# Fitting a minibinder to archaeal Rpo6

The surface covered by this binder combines a face made of helices with the edge of a neighbouring strand. It belongs to Rpo6, a subunit of archaeal DNA-directed RNA polymerase. The 66-residue minibinder meets it with a short strand, two helices and the adjoining loops.

Target sequence: MSEAEKRFEVKIGPPWLTRFERARIIGARALQLSLGAPPLIDTSRLHPRIREDPVLVARVELAEGVLPITVLRYTRRGEYQAIPLQVLLEGMKRVEKYWTRLFLDELPAAYAK

Starting binder sequence: MVIDIRKDFADFGKLLMASNLSLESKALALAILIEGAKEDPSQTPEERQETVDELKAMFEEVERQQ

Predicted complex (target, then binder):
Amino acid sequence: MSEAEKRFEVKIGPPWLTRFERARIIGARALQLSLGAPPLIDTSRLHPRIREDPVLVARVELAEGVLPITVLRYTRRGEYQAIPLQVLLEGMKRVEKYWTRLFLDELPAAYAK
Amino acid sequence: MVIDIRKDFADFGKLLMASNLSLESKALALAILIEGAKEDPSQTPEERQETVDELKAMFEEVERQQ
Repeated sequence: MSEAEKRFEVKIGPPWLTRFERARIIGARALQLSLGAPPLIDTSRLHPRIREDPVLVARVELAEGVLPITVLRYTRRGEYQAIPLQVLLEGMKRVEKYWTRLFLDELPAAYAK
Repeated sequence: MVIDIRKDFADFGKLLMASNLSLESKALALAILIEGAKEDPSQTPEERQETVDELKAMFEEVERQQ
């Protein structure tokens, strides 16, 4: 991660990648892969069932941090921030061990019951 | 690539449905989108439910074709 990315201040939303954003990234990348985009990881090392499924390959690419993506976040007033994906993935690493606790209070009410 | 999180997840689901992804891949992608749509911070609870319902209808269509 570059020095500028290490000092990047996330001003809109949490300092980690949300499940909403993750879903969008995986879906978008899976479409690119299905249209013939070359994988950015070595798929020969993946389990055959994963290698054959663009959605699963996209999940691995995201987890390995190889996707050159910028995430746009907006406030309700239309203010925005462009955040490099690496900044949010690094934020994920810092909260990863608290994953269940962090998202339990944010889960839909049906799950909390 | 720049991800604009204000785009409607239901519209993205329609792009997936029109794609060349296998039925299995479409089902998996739609399941991921359904869970993500429940957490869309730009929508009211009612809007989230509408989006989820649209994506679920697409998922059910994929399941019928399998």

All structures and binding outcomes here are computational estimates, and none has been measured. Each design makes one or two replacements in the binder and is compared with the working design, meaning the best one so far.

## The paired strands and nearby helices

Please excuse the basic question, but what does I3->V do to predicted affinity?

Prediction: It leaves it about the same, so I3 stays. This binder strand residue makes backbone hydrogen bonds with target T70 and L72. The shorter valine keeps these and the contact with target R24, while giving up packing against target I69 at no apparent cost.

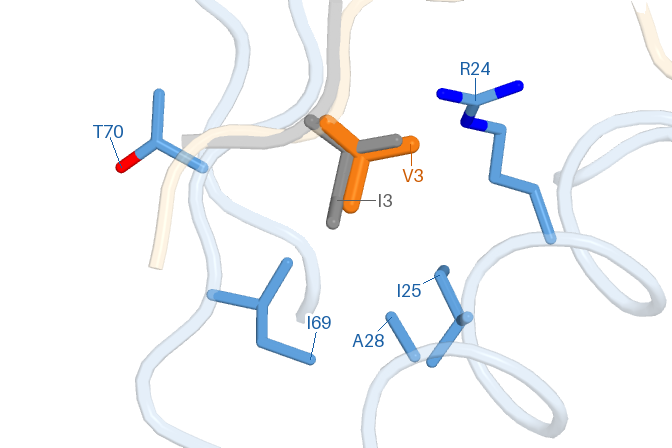
I3->V near target R24, I69 and T70, with the old side chain gray, the new one orange and target residues blue. Each close-up shows one of several predicted models, with close polar atoms joined by dashes; the description keeps to bonds found in a majority of the models.

Is the V2->L design expected to bind more strongly than the working design?

Prediction: No, about equally, and V2 remains. Valine on the binder strand rests against target L72. Leucine reaches target T70 as well, but an added contact need not bring an advantage.

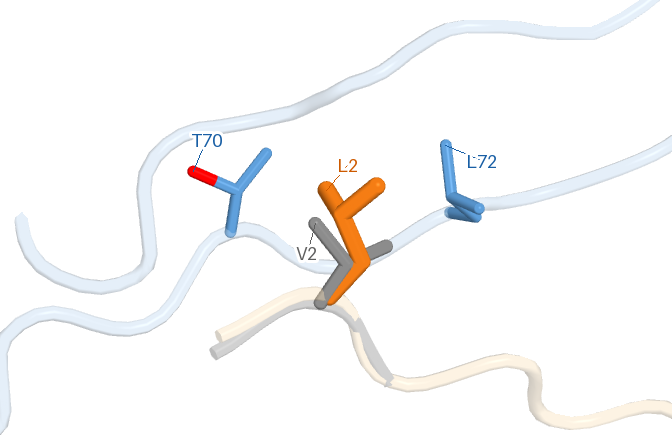
V2->L beside target T70 and L72.

Might R6->S be expected to make binding poorer?

Prediction: No; binding should be similar, and R6 is retained. In the loop after the binder strand, arginine lies against target Y74, whereas serine finds no lasting partner. That contact appears dispensable.

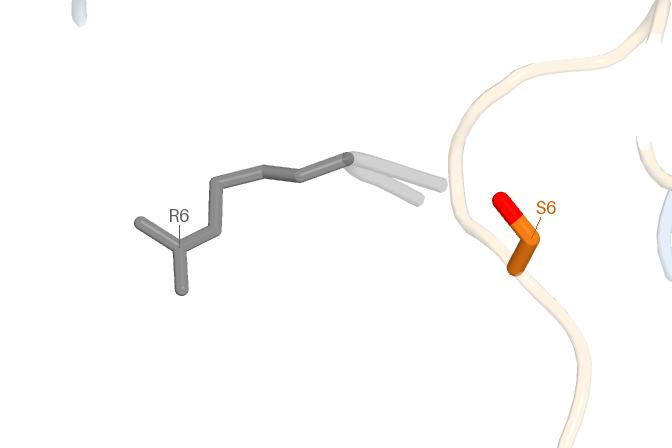
R6->S, with the old binder laid onto the new pose and no target residue near enough to draw.

Suppose L15->F and L28->D are both present. Would the modelled binder be a poorer one?

Prediction: Yes, a poorer one, and neither is kept. L15 in the binder's first helix grazes target L31, while L28 in the second sits against target V55 and L56. The new design cannot be placed reliably. A charge facing those hydrophobic residues could be costly, but its effect cannot be separated from that of the bulkier phenylalanine.

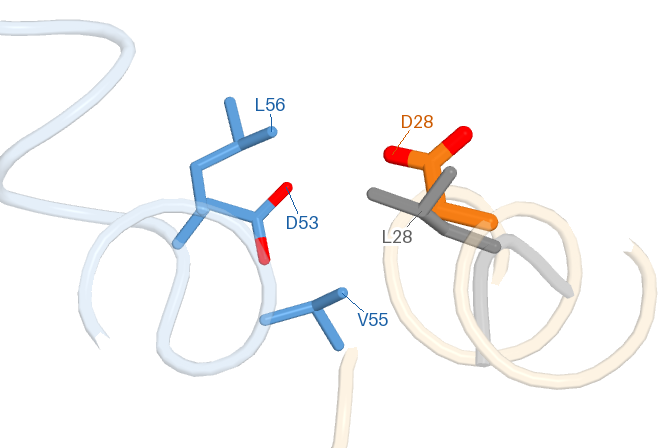
L28->D near target D53, V55 and L56.

How would you classify the computed effect of I5->T on affinity: enhancing, neutral or detrimental?

Prediction: Enhancing, and T5 enters the working design. Just past the binder strand, isoleucine touches target F20 and E21. Threonine still meets F20 and hydrogen bonds to the backbone of target L72 through both its backbone and its hydroxyl. This plausibly extends the strand pairing, outweighing a lost contact between binder F12 and target R24.

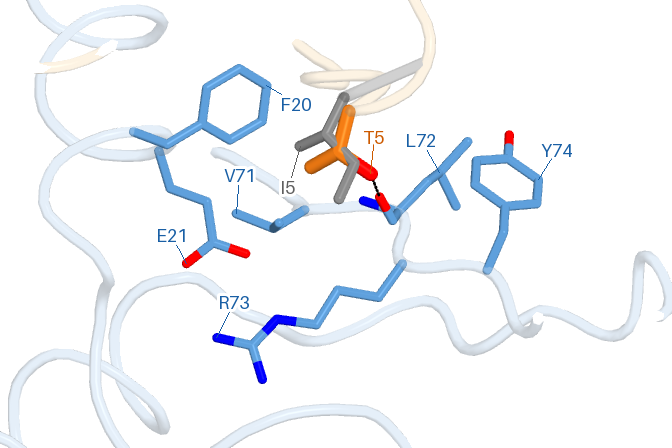
I5->T among target F20, E21 and L72.

## The loops and the helical face

Do T5->Y and N20->A together compromise predicted binding?

Prediction: Yes, severely, so both are dropped. Binder T5 bonds to the target strand, and N20, in the loop between the binder helices, hydrogen bonds to target S34. With no dependable pose for the new design, either tyrosine's bulk or the loss of the asparagine amide could contribute.

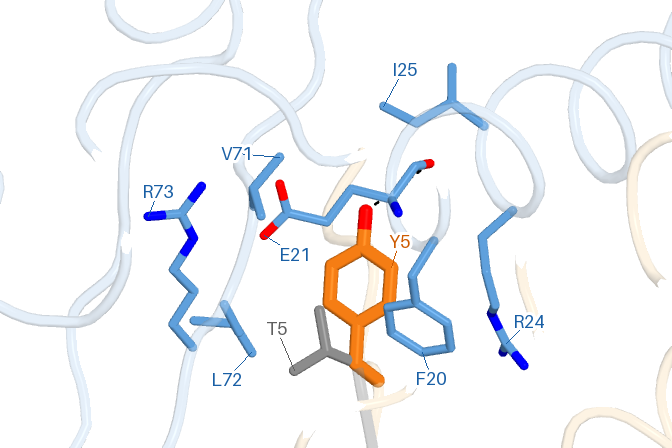
T5->Y near target F20, E21, R24 and L72.

What does L33->R do to computed affinity for the target?

Prediction: It reduces it, and L33 stays. Leucine in the binder's second helix covers target A23. Arginine instead lies against target R24, where the two positive charges probably repel. Binder M1, F9 and F12 also lose their respective contacts with target Q32, F20 and A28.

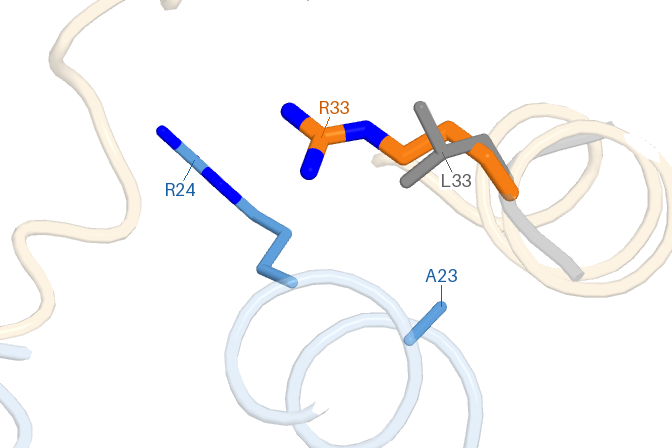
L33->R beside target A23 and R24.

Is the D40->G design predicted to be a stronger binder than the working design?

Prediction: Yes, far stronger, and G40 is carried forward. Aspartate in the loop after the binder's second helix presses against target F20, which glycine only brushes. Elsewhere, binder F12 regains its contact with target R24, while binder K7 loses a backbone hydrogen bond to it. Removing a charge beside an aromatic ring may help, as may a more flexible loop, though the contacts alone do not explain so large a gain.

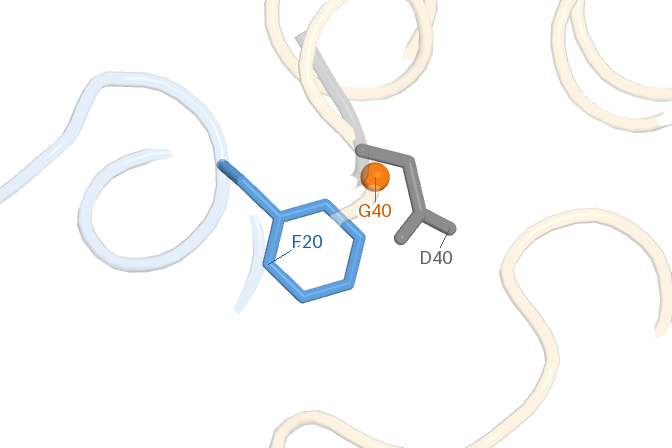
D40->G next to target F20.

Might the L16->I design be expected to bind more poorly?

Prediction: No; it should bind similarly, so L16 remains. Both side chains reach target L31 from the binder's first helix, suggesting that this spot accepts either hydrophobic shape.

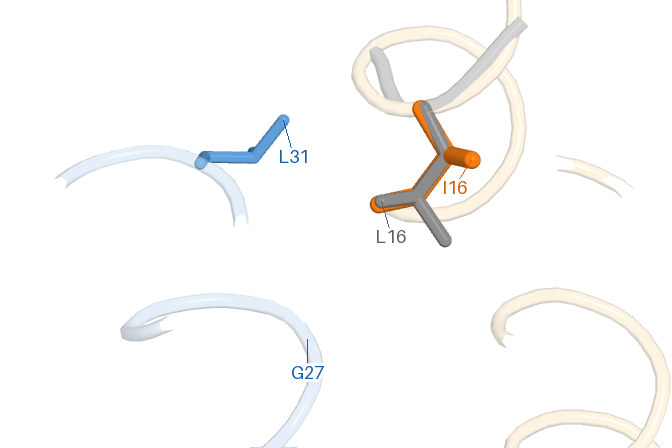
L16->I facing target G27 and L31.

Suppose the binder carries F9->N and F12->L. Would it be modelled as a poorer binder?

Prediction: No, a better one, and both join the working design. In the binder's first helix, F9 contacts target F20, A23 and R24; asparagine keeps F20 and hydrogen bonds to R24. Binder F12 spans target R24, G27, A28 and L31, while leucine retains R24 and G27.

The backbone of binder D8 now also bonds to target R24, and binder L15 settles against target L31. Smaller side chains may let polar partners approach the arginine, but the credit belongs to the pair.

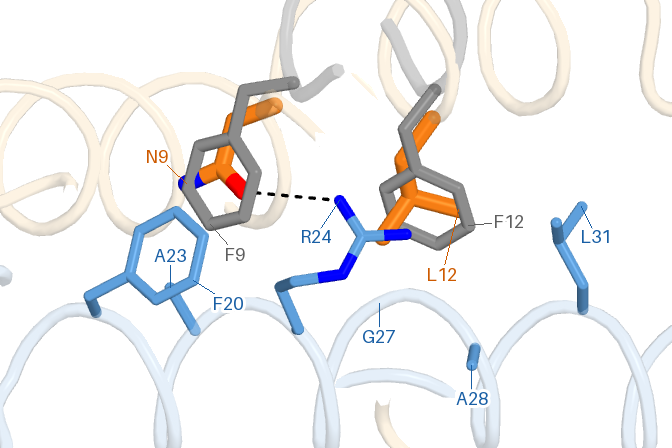
F9->N and F12->L opposite target F20, R24, G27 and L31.

## The strand and the patch around target S34 and D53

Is the computed effect of D4->A on affinity enhancing, neutral or detrimental?

Prediction: Detrimental, so D4 is kept. At the end of the binder strand, aspartate both touches and hydrogen bonds to target Y74. Alanine only skims target R24, L72 and Y74, and the missing bond is a likely cost. Binder T5 gains contact with target R73, while binder I3 loses target V71.

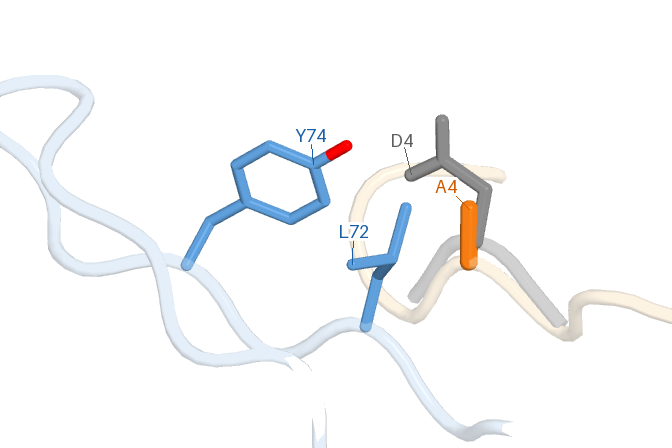
D4->A beside target L72 and Y74.

Does combining L21->M with P41->M compromise modelled binding?

Prediction: Yes, greatly, and neither is adopted. These residues occupy separate binder loops, with L21 against target S34 and P54, and P41 against target F20. Flexible methionines might fit poorly or loosen the loops, but the new pose is too uncertain to show a cause.

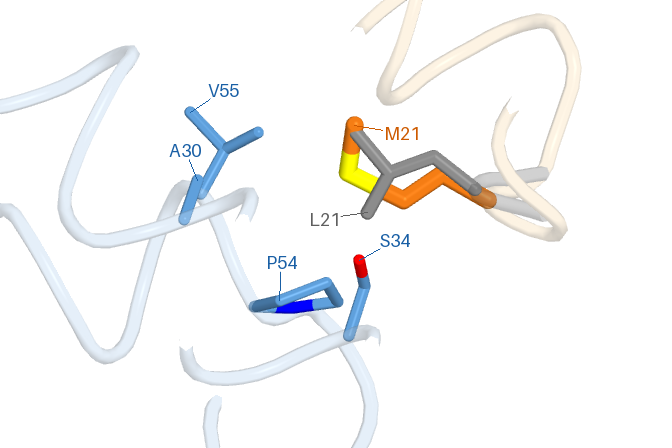
L21->M near target A30, S34, P54 and V55.

What happens to predicted affinity with S25->L?

Prediction: It falls sharply, and S25 stays. Serine in the binder's second helix hydrogen bonds to target D53. Leucine puts a larger, nonpolar group against that charged residue, and binder L28 loses contact with target L56. Crowding is a plausible explanation.

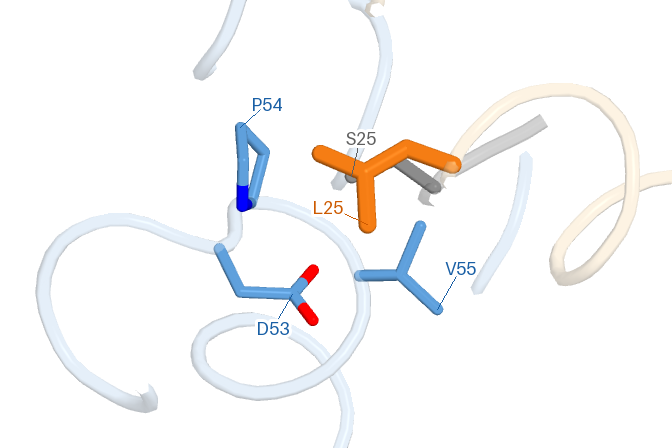
S25->L beside target D53, P54 and V55.

Is a design with I3->R and R6->V expected to bind more strongly than the working design?

Prediction: No, far more weakly, and both are set aside. Binder I3 nestles among target R24, I25 and V71 and pairs with the target strand. Arginine loses all of this and merely grazes target Y74, while valine at binder position 6 has no stable contact. Binder M1 also loses its bond to target P68 and its contact with I69, and binder V2 leaves target L72. Since serine is tolerated at position 6, I3->R is the likelier cause, although it is not tested alone.

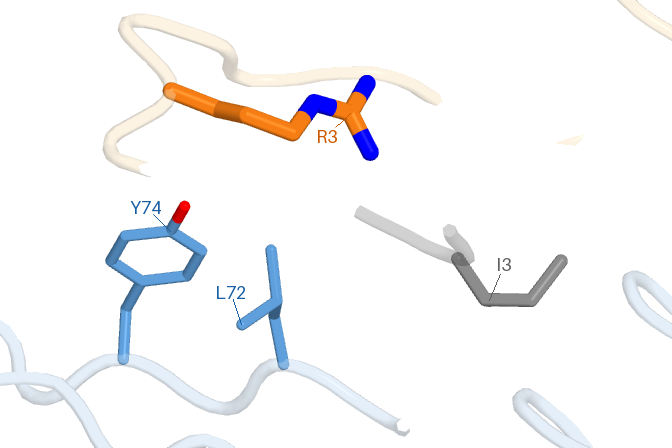
I3->R near target L72 and Y74, with the old binder laid onto the new pose.

Might N20->L be expected to weaken binding?

Prediction: No; binding should be much the same, and N20 remains. Leucine in this binder loop gives up the hydrogen bonds to target S34 and makes no consistent contact. Those bonds seem optional, which points toward tyrosine as the problem in the earlier T5->Y and N20->A pair, without proving it.

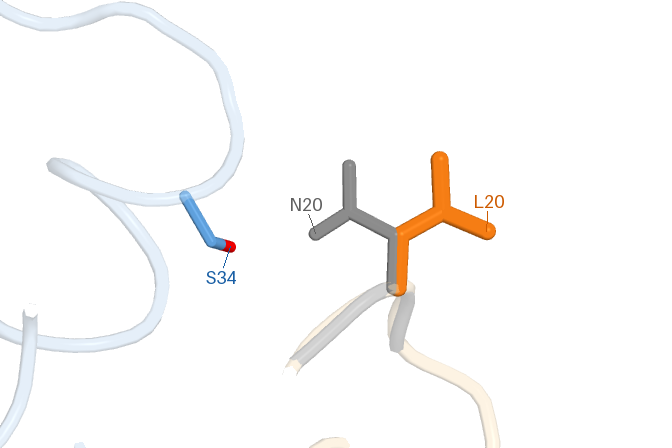
N20->L next to target S34.

Suppose S25->A is present. Would the binder be predicted to become a poorer one?

Prediction: No, about as good as before, so S25 is retained. Alanine in the binder's second helix loses the hydrogen bond and only lightly touches target D53 and V55. Leucine's penalty here therefore seems to come from its bulk more than from the lost bond.

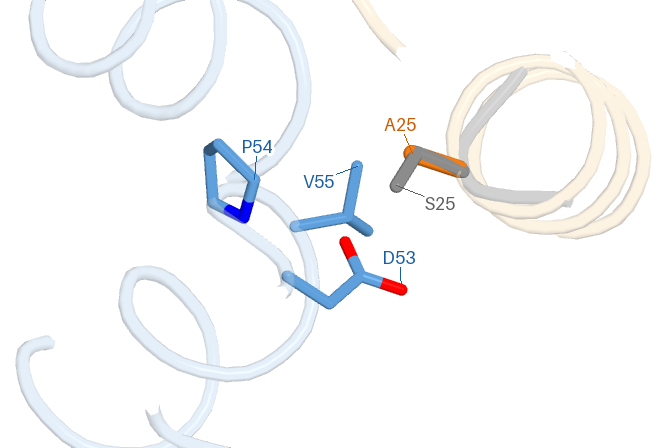
S25->A beside target D53, P54 and V55.

## The whole interface

The best design overall carries I5->T, F9->N, F12->L and D40->G. It is predicted to bind far better than the start, and its interface is modelled with confidence.

Final binder sequence: MVIDTRKDNADLGKLLMASNLSLESKALALAILIEGAKEGPSQTPEERQETVDELKAMFEEVERQQ

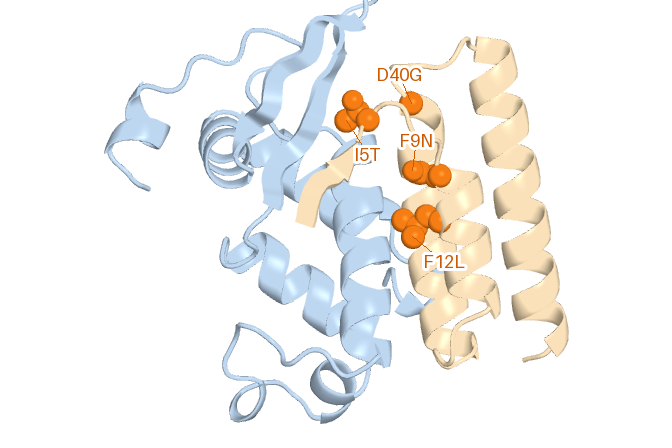
The final complex, with the target pale blue, the binder pale orange and side chains that differ from the start as orange spheres.

What does Rpo6 want from a binder? The predictions favor a strand whose M1 and I3 pair with the backbone of target P68, T70 and L72. Binder position 3 suits a branched hydrophobic side chain, position 4 a hydrogen bond partner for target Y74, and position 5 a threonine that bonds to target L72.

On the helical face, they favor binder N9 and L12 together around target R24, and glycine at binder position 40 near target F20. They also favor keeping binder L28 against target V55 and L56, binder L33 over target A23, and a small residue at binder position 25 beside target D53. Binder L21 and P41 are best retained, though they are only tested jointly. Binder positions 2, 6, 16 and 20 each tolerate the single replacement tried.

The predictions argue against bulk at binder position 25, positive charge at 33 and loss of the polar side chain at 4. More tentatively, because the evidence comes from paired replacements, they disfavor charge at binder positions 3 and 28 and a large ring at 5.